Shaping a minibinder against a flavodoxin-like domain

The target is the flavodoxin-like domain of putative diflavin flavoprotein A 2 from Thermosynechococcus vestitus. The site is a face of its C-terminal helix, together with the neighboring loops and strands.

Target sequence: VALFYASAYGNTAILANAIAQGLTAAGVQVEAVNCETTPPAEMQALIHSSDGFIIGSPTLGGHMPTQVQTALGFILAEGSQTKLAGVFGSYGWSGEAIDDIEQKLLDAGYTLGFETLRVKFTPTATDLEKCQIAANEFAQALK

Starting binder, 63 residues: QPPPRTRRYYQARRRAAYLLRLLLRGDLSEELTEYVIRRLRKVVGDEEADRLIRAVRRARRRQ

Modelled complex:
Amino acid sequence: VALFYASAYGNTAILANAIAQGLTAAGVQVEAVNCETTPPAEMQALIHSSDGFIIGSPTLGGHMPTQVQTALGFILAEGSQTKLAGVFGSYGWSGEAIDDIEQKLLDAGYTLGFETLRVKFTPTATDLEKCQIAANEFAQALK
Amino acid sequence: QPPPRTRRYYQARRRAAYLLRLLLRGDLSEELTEYVIRRLRKVVGDEEADRLIRAVRRARRRQ
């Protein structure tokens, strides 16, 4: 599983880590990639070798960061082996980036392996437990 | 009447089994319990979820 994220204030990274830990605990190999620091060619290579895609984004001014948009573009163009995806993110006022990612994946024929995780501000302990539950649901959907 | 045995059917059953194990533990907060039940209802439908929840409650009473 390839897990792509960007994190403006660290909250999305907290969610990404919880999801990755949950996947590992469920016996799923996961590569978590910060879109802000990972070269495009490396993201493309990971997509070609992965059986599922999870993407997480903050919403900044009503939009997803450019680096998340790039990763989503690669998934939509080149990631089709299983058509299984997951979406998560943090937001302050609204989660337009989260909704936009979800809609584009559904429009491209992806099945969502867990209910999209939308977390307002700093993740709570309950939010982190939901990440663990979501990760397990994704792992079962792969098998 | 059971649904056809498809990949999605088996995925749904495995997801439901995981959610039921969480409920059997009995250590979830009210908010998480409601979340898990909502997920279960979405995965297997309301009628099957109600049957499974009743079974979990019976099993926990024997503990």

All structures and effects on binding here come from a prediction model, so they are informed guesses and not measurements.

At the start, binder helix 1 runs along the target helix. Its R7, Q11 and R14 hydrogen-bond to backbone near the target's C-terminus, R15 pairs with target E137, and Y18 and L22 cover target I133. Binder helix 2 adds packing and salt bridges to target E115, K130 and E137. Each step modifies the incumbent, the best design so far, and is compared with it.

Step 1 is Y35→M, in binder helix 2, and predicted binding is essentially unchanged. Methionine lies against target K130 and I133 as tyrosine does, so a flexible nonpolar chain seems an adequate stand-in for the ring. Binder R8, R15 and Y18 pick up contacts while E31 leaves target T126. The starting design remains the incumbent.

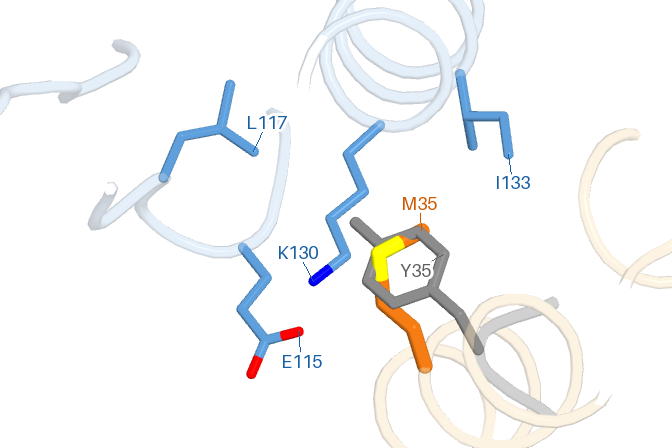
Y35→M near target K130 and I133, with the old side chain in gray, the new one in orange and target residues in blue. The close-ups each come from a single predicted structure, whose polar contacts are dashed; the description keeps to bonds found in a majority of the models.

Step 2, Y18→L + L32→H, is predicted to diminish binding sharply. In the incumbent, Y18 rests on target I133 and N136, and L32 on target T126 and E129. The variant has no reliable placement on the target. Leucine may lack the ring's reach and histidine may be too polar for its patch, but the effects cannot be separated.

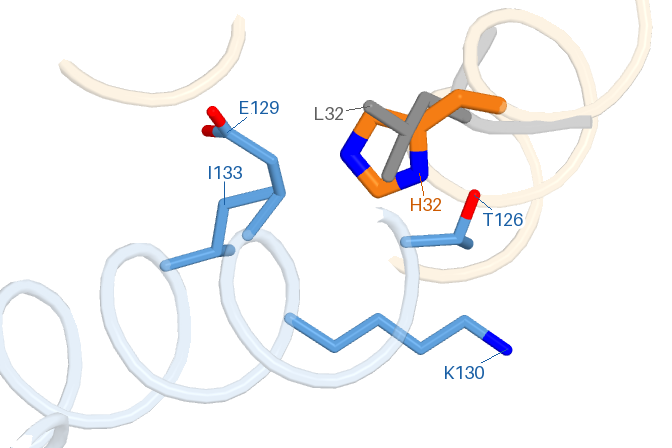
L32→H near target T126 and E129, with the variant overlaid on the earlier pose.

Step 3 brings Q11→R + V43→L, and the calculation favors it. Q11, in helix 1, touches target A141 and hydrogen-bonds to its backbone. Arginine keeps both interactions, reaches the backbone of target T82 and lies against target L84. Its long stem and hydrogen-donating tip suit a gap lined by nonpolar groups and backbone carbonyls. Binder R8 also gains a hydrogen bond to target T111, and R15 bonds to the backbone of target L112 and G113. Position 43 only grazes target E137 either way, so R11 is the likelier contributor, though it is not tested alone. Both substitutions enter the incumbent.

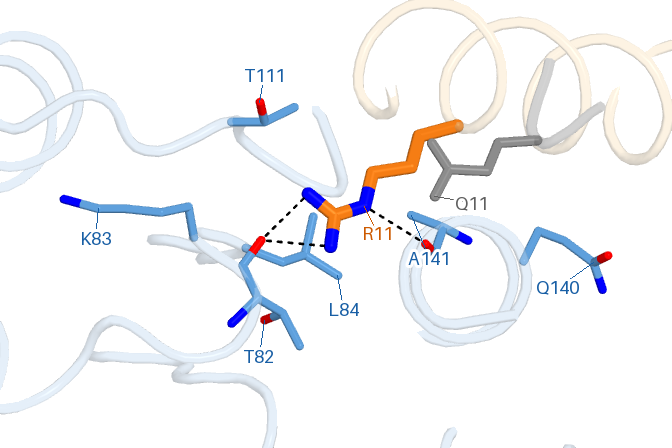
Q11→R among target T82, L84 and A141.

Step 4, R39→Q + K42→I in helix 2, is disfavored by the calculation. Glutamine hydrogen-bonds to target E115 but gives up the arginine's salt bridge to target E137. Isoleucine sits against E115, which the lysine only brushes. Removing positive charge beside these glutamates plausibly costs more than the new contacts return. Contacts also shuffle along helix 1, where R8 loses target T111.

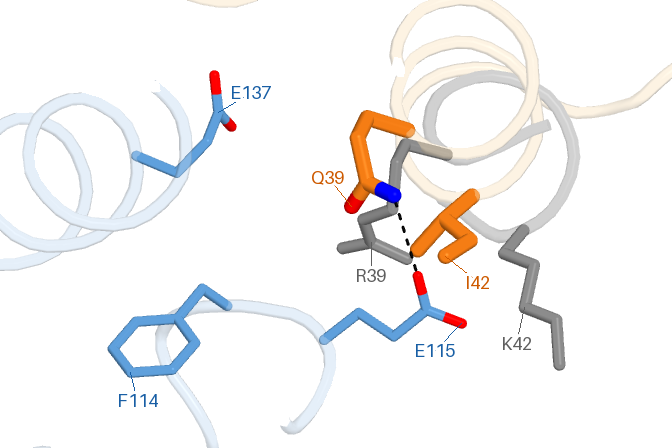
R39→Q + K42→I beside target E115 and E137.

Step 5 tries Y35→M on the incumbent carrying R11 and L43, and it is predicted to boost binding. Position 35 again covers target K130 and I133 with either side chain. Nearby, binder L32 gains contact with K130 and E31 moves off target T126. The slimmer methionine may let helix 2 settle differently, although these small shifts do not fully explain the gain. M35 is kept, and the contrast with step 1 shows that a substitution's value can depend on its background.

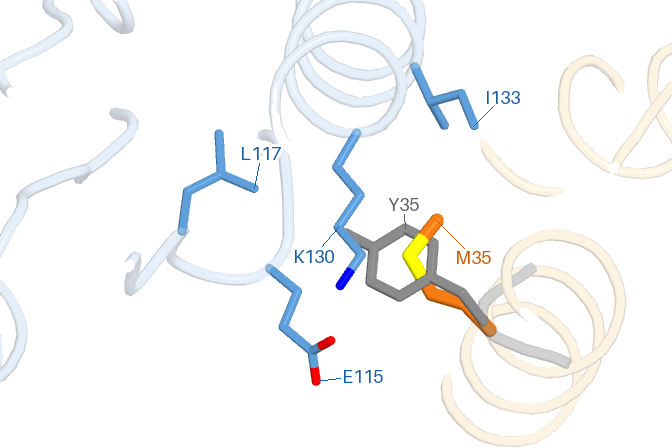
Y35→M against target K130 and I133.

In step 6, R57→E, predicted binding falls steeply. Neither side chain, out in binder helix 3, makes lasting contact with the target, and the only loss is the hydrogen bond from binder R14 to the backbone of target A141. The contacts do not account for so large an effect. Reversing a charge might disturb the binder's fold or weaken its attraction to an acidic site.

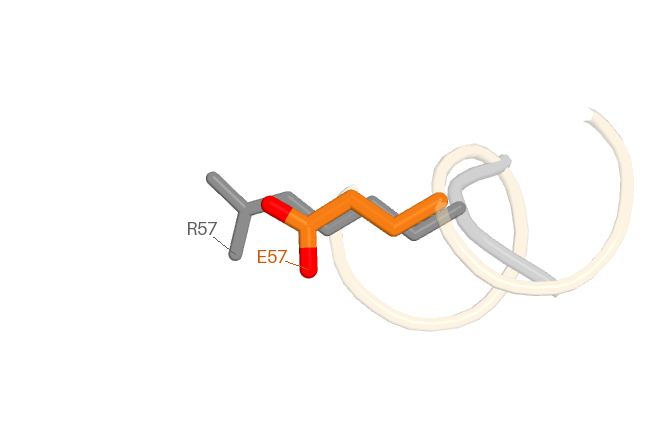
R57→E, with no target residue near enough to draw.

Step 7, R15→A + I37→V, is strongly disfavored. The incumbent's R15 hydrogen-bonds to the backbone of target L112 and G113, lies against G113, F114, E137 and A141, and forms a salt bridge with E137. Alanine is too short and lacks the polar tip for this job, and the model finds no dependable pose. Since I37 stays clear of the target, losing R15 is the more probable cause.

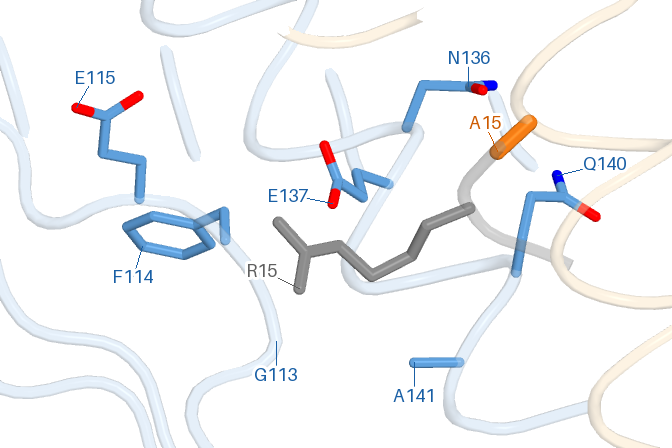
R15→A near target G113, F114, E137 and A141.

Step 8 combines R8→H + E31→R and is predicted to diminish binding greatly. Binder R8 hydrogen-bonds to target T111, and E31 forms a salt bridge with target K130. The variant cannot be placed with confidence. Histidine may fall short of the threonine, while arginine at 31 would face a like charge, and either could contribute.

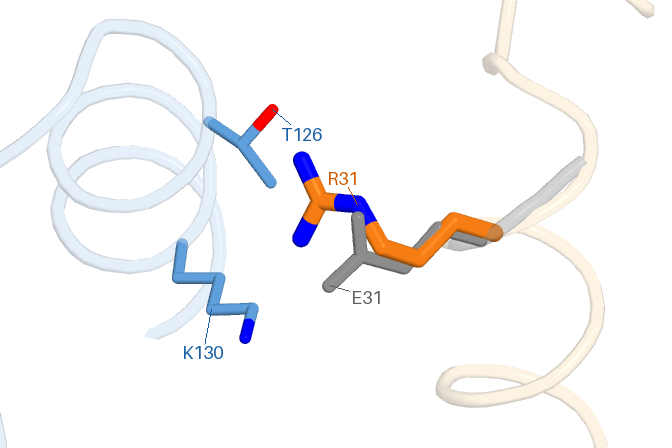
E31→R near target T126 and K130, with the variant overlaid on the earlier pose.

With step 9, R11→Y + L19→D, the calculation turns heavily against the design. R11 links the backbone of target T82 and A141, and L19 leans on target E137. No trustworthy pose remains. A rigid tyrosine probably cannot reproduce the arginine's hydrogen bonds, and aspartate would put negative charge next to a glutamate.

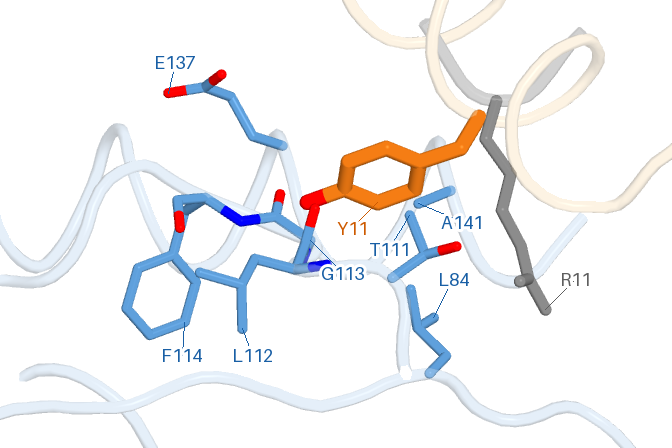
R11→Y near target L84 and A141, with the variant overlaid on the earlier pose.

Step 10, R7→F + R11→N, brings a large predicted loss of binding. R7 hydrogen-bonds to the backbone of target Q81 and T82, whereas phenylalanine has no donor and only skims target T82 and A141. Asparagine at 11 holds A141 but no longer reaches target T82 or L84. Binder R14 also loses its bonds to the backbone of target Q140 and A141. Together, these losses suggest that this end of the site needs long hydrogen-bond donors.

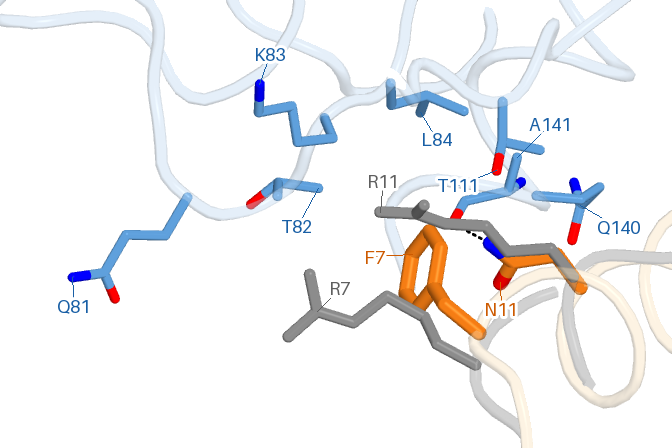
R7→F + R11→N near target Q81, T82, L84 and A141.

Step 11 is Y18→F + R39→N, which the calculation disfavors by a wide margin. In the incumbent, Y18 spreads over target I133, N136, E137 and Q140, and R39 forms salt bridges with target E115 and E137. The variant's position is uncertain. Phenylalanine keeps the ring while asparagine drops the charge, which points toward position 39, as in step 4, but the tyrosine hydroxyl may matter too.

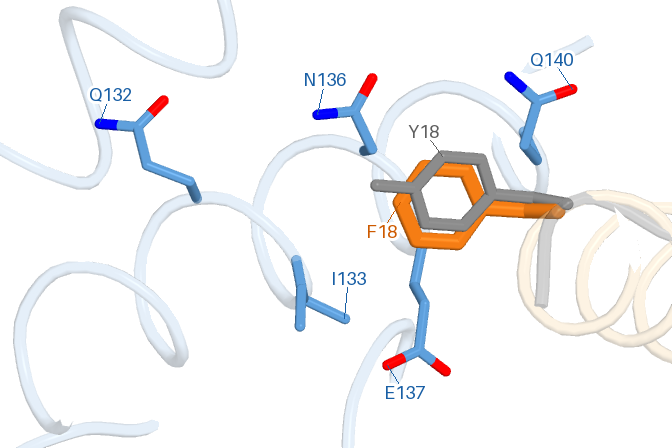
Y18→F near target I133, N136, E137 and Q140, with the variant overlaid on the earlier pose.

Step 12, R15→D + L32→H, is predicted to diminish binding severely. Aspartate would replace the partner of target E137 with a short, repelling side chain. Histidine would replace the leucine that now covers target T126, E129 and K130. As in the earlier variants altering either position, no convincing pose emerges.

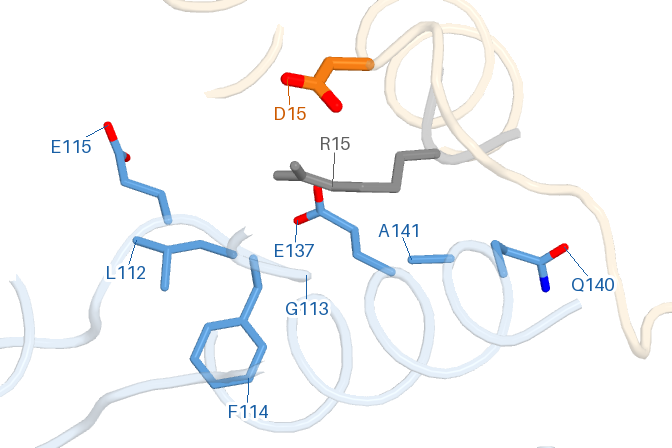
R15→D near target G113 and E137, with the variant overlaid on the earlier pose.

Step 13 makes the single substitution L32→V, and predicted binding declines. Valine keeps target E129 but loses T126 and K130. Both side chains are nonpolar, so the likely issue is reach: leucine extends far enough to meet the carbon portions of these polar residues.

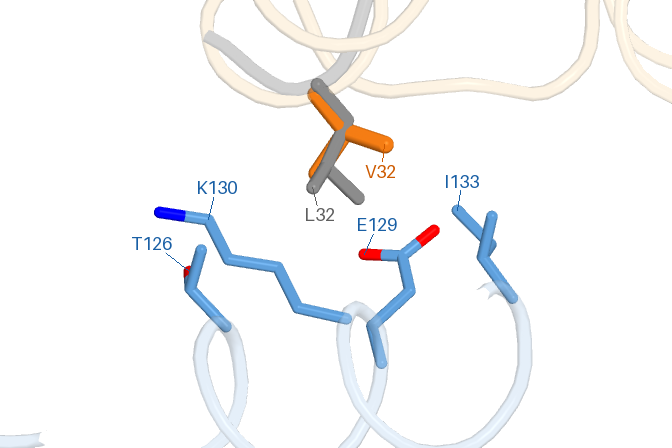
L32→V facing target T126, E129 and K130.

Step 14, R15→Q + L32→V, is strongly disfavored by the calculation. This time the model cannot settle on a pose. Because L32→V alone leaves the binder in place, the further damage can be traced to position 15. Glutamine can donate hydrogen bonds, but it apparently lacks the length or charge to join the target's L112 and G113 backbone to E137.

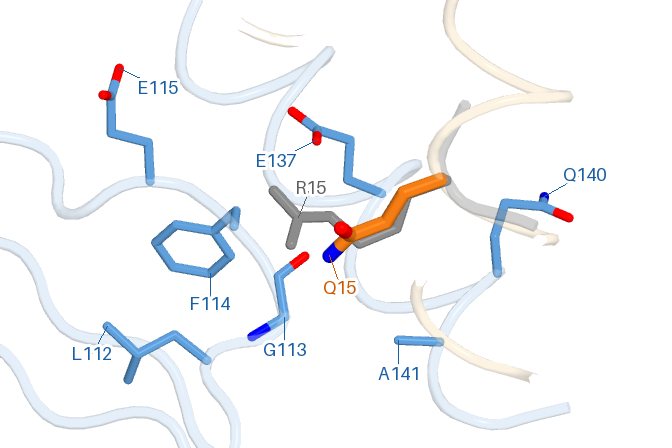
R15→Q near target L112, G113 and E137, with the variant overlaid on the earlier pose.

Step 15, R8→L, is predicted to diminish binding. Leucine still touches target T111, but the arginine's hydrogen bond is gone and no other contact changes. Nonpolar contact seems a poor exchange for a polar, charged partner at this spot.

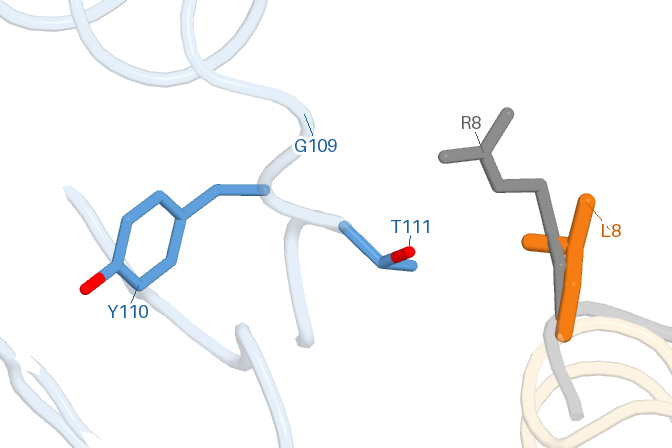
R8→L beside target Y110 and T111.

Step 16 pairs T6→S + V44→L and is favored by the calculation. Position 6 lies in the loop before helix 1 and position 44 in helix 2, and neither holds a steady target contact before or after. The interface therefore offers no explanation. Serine might cap the helix well, or leucine might improve the binder's internal packing. Both are carried forward.

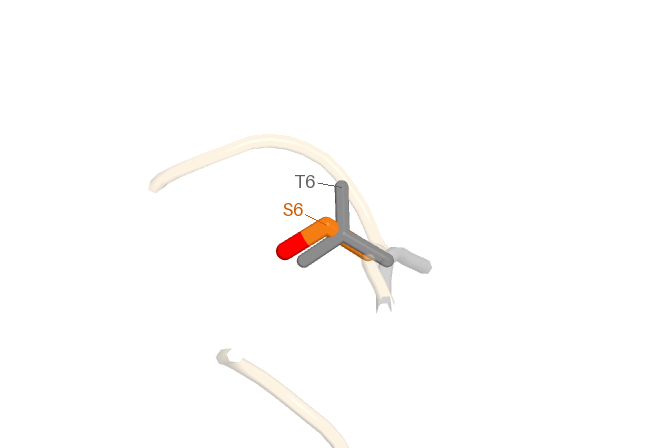
T6→S, with no target residue near enough to draw.

Step 17, L32→V + I53→V, is predicted to diminish binding substantially. V32 again retains only target E129, and binder R7 loses its bond to the backbone of target T82. Position 53, in helix 3, stays away from the target. The drop exceeds that of step 13, perhaps because shortening I53 loosens the fold, although the incumbent has also changed since then.

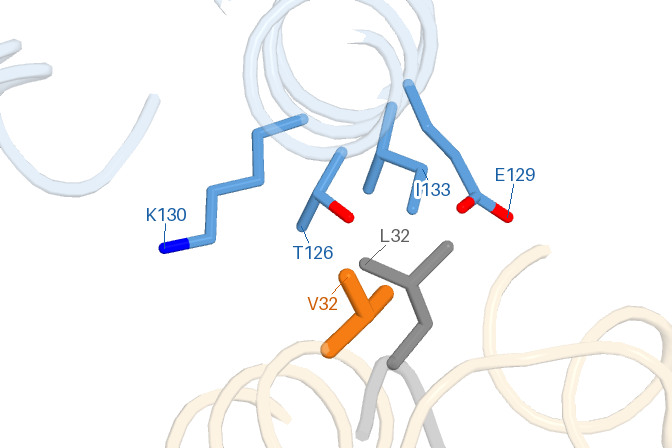
L32→V near target T126, E129 and K130.

Step 18 is S29→P, in the loop before helix 2, and the calculation strongly disfavors it. Serine makes no lasting target contact, but the variant shifts its pose, with proline against target P40 and T70, outside the original site. Binder R7 loses its hydrogen bonds to target Q81 and T82, and R8 its bond to target T111. Proline's constrained backbone may reshape the turn between the helices.

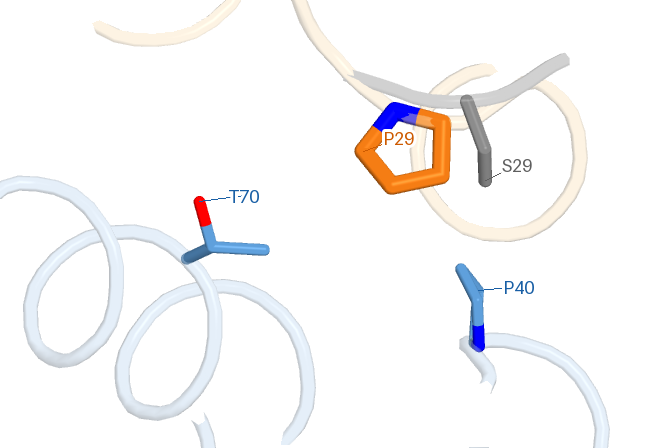
S29→P near target P40 and T70, with the old binder overlaid on the new pose.

The best design overall comes from step 16 and carries T6→S + Q11→R + Y35→M + V43→L + V44→L. Its interface is modelled with confidence, and it is predicted to bind far better than the start.

Final binder: QPPPRSRRYYRARRRAAYLLRLLLRGDLSEELTEMVIRRLRKLLGDEEADRLIRAVRRARRRQ

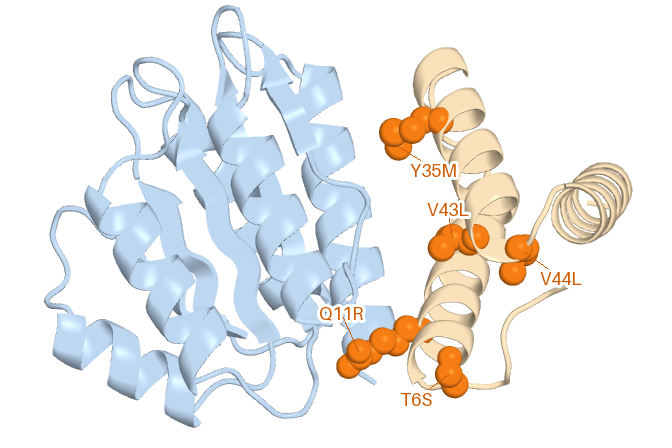
The final complex, with the target in pale blue, the binder in pale orange and side chains that differ from the start as orange spheres.

For this target, the predictions favor long, positively charged hydrogen-bond donors along binder helix 1. R7, R11 and R14 engage exposed backbone in the target's Q81–T82 loop and at its C-terminus, R8 reaches target T111, and R15 ties the L112–G113 backbone to E137. They also favor a nonpolar cover over the target helix around I133, supplied by Y18, L19, L22, L32 and M35, with leucine's reach preferred to valine's at 32. Complementary charges complete the modelled interface: binder R38, R39 and K42 face target E115, R39 also meets E137, and E31 faces K130.

The calculation argues against variants that shorten or neutralize the interface arginines or set like charges face to face, though much of that evidence comes from paired substitutions. It also disfavors proline at binder position 29 and glutamate at 57, so positions away from the interface need care as well.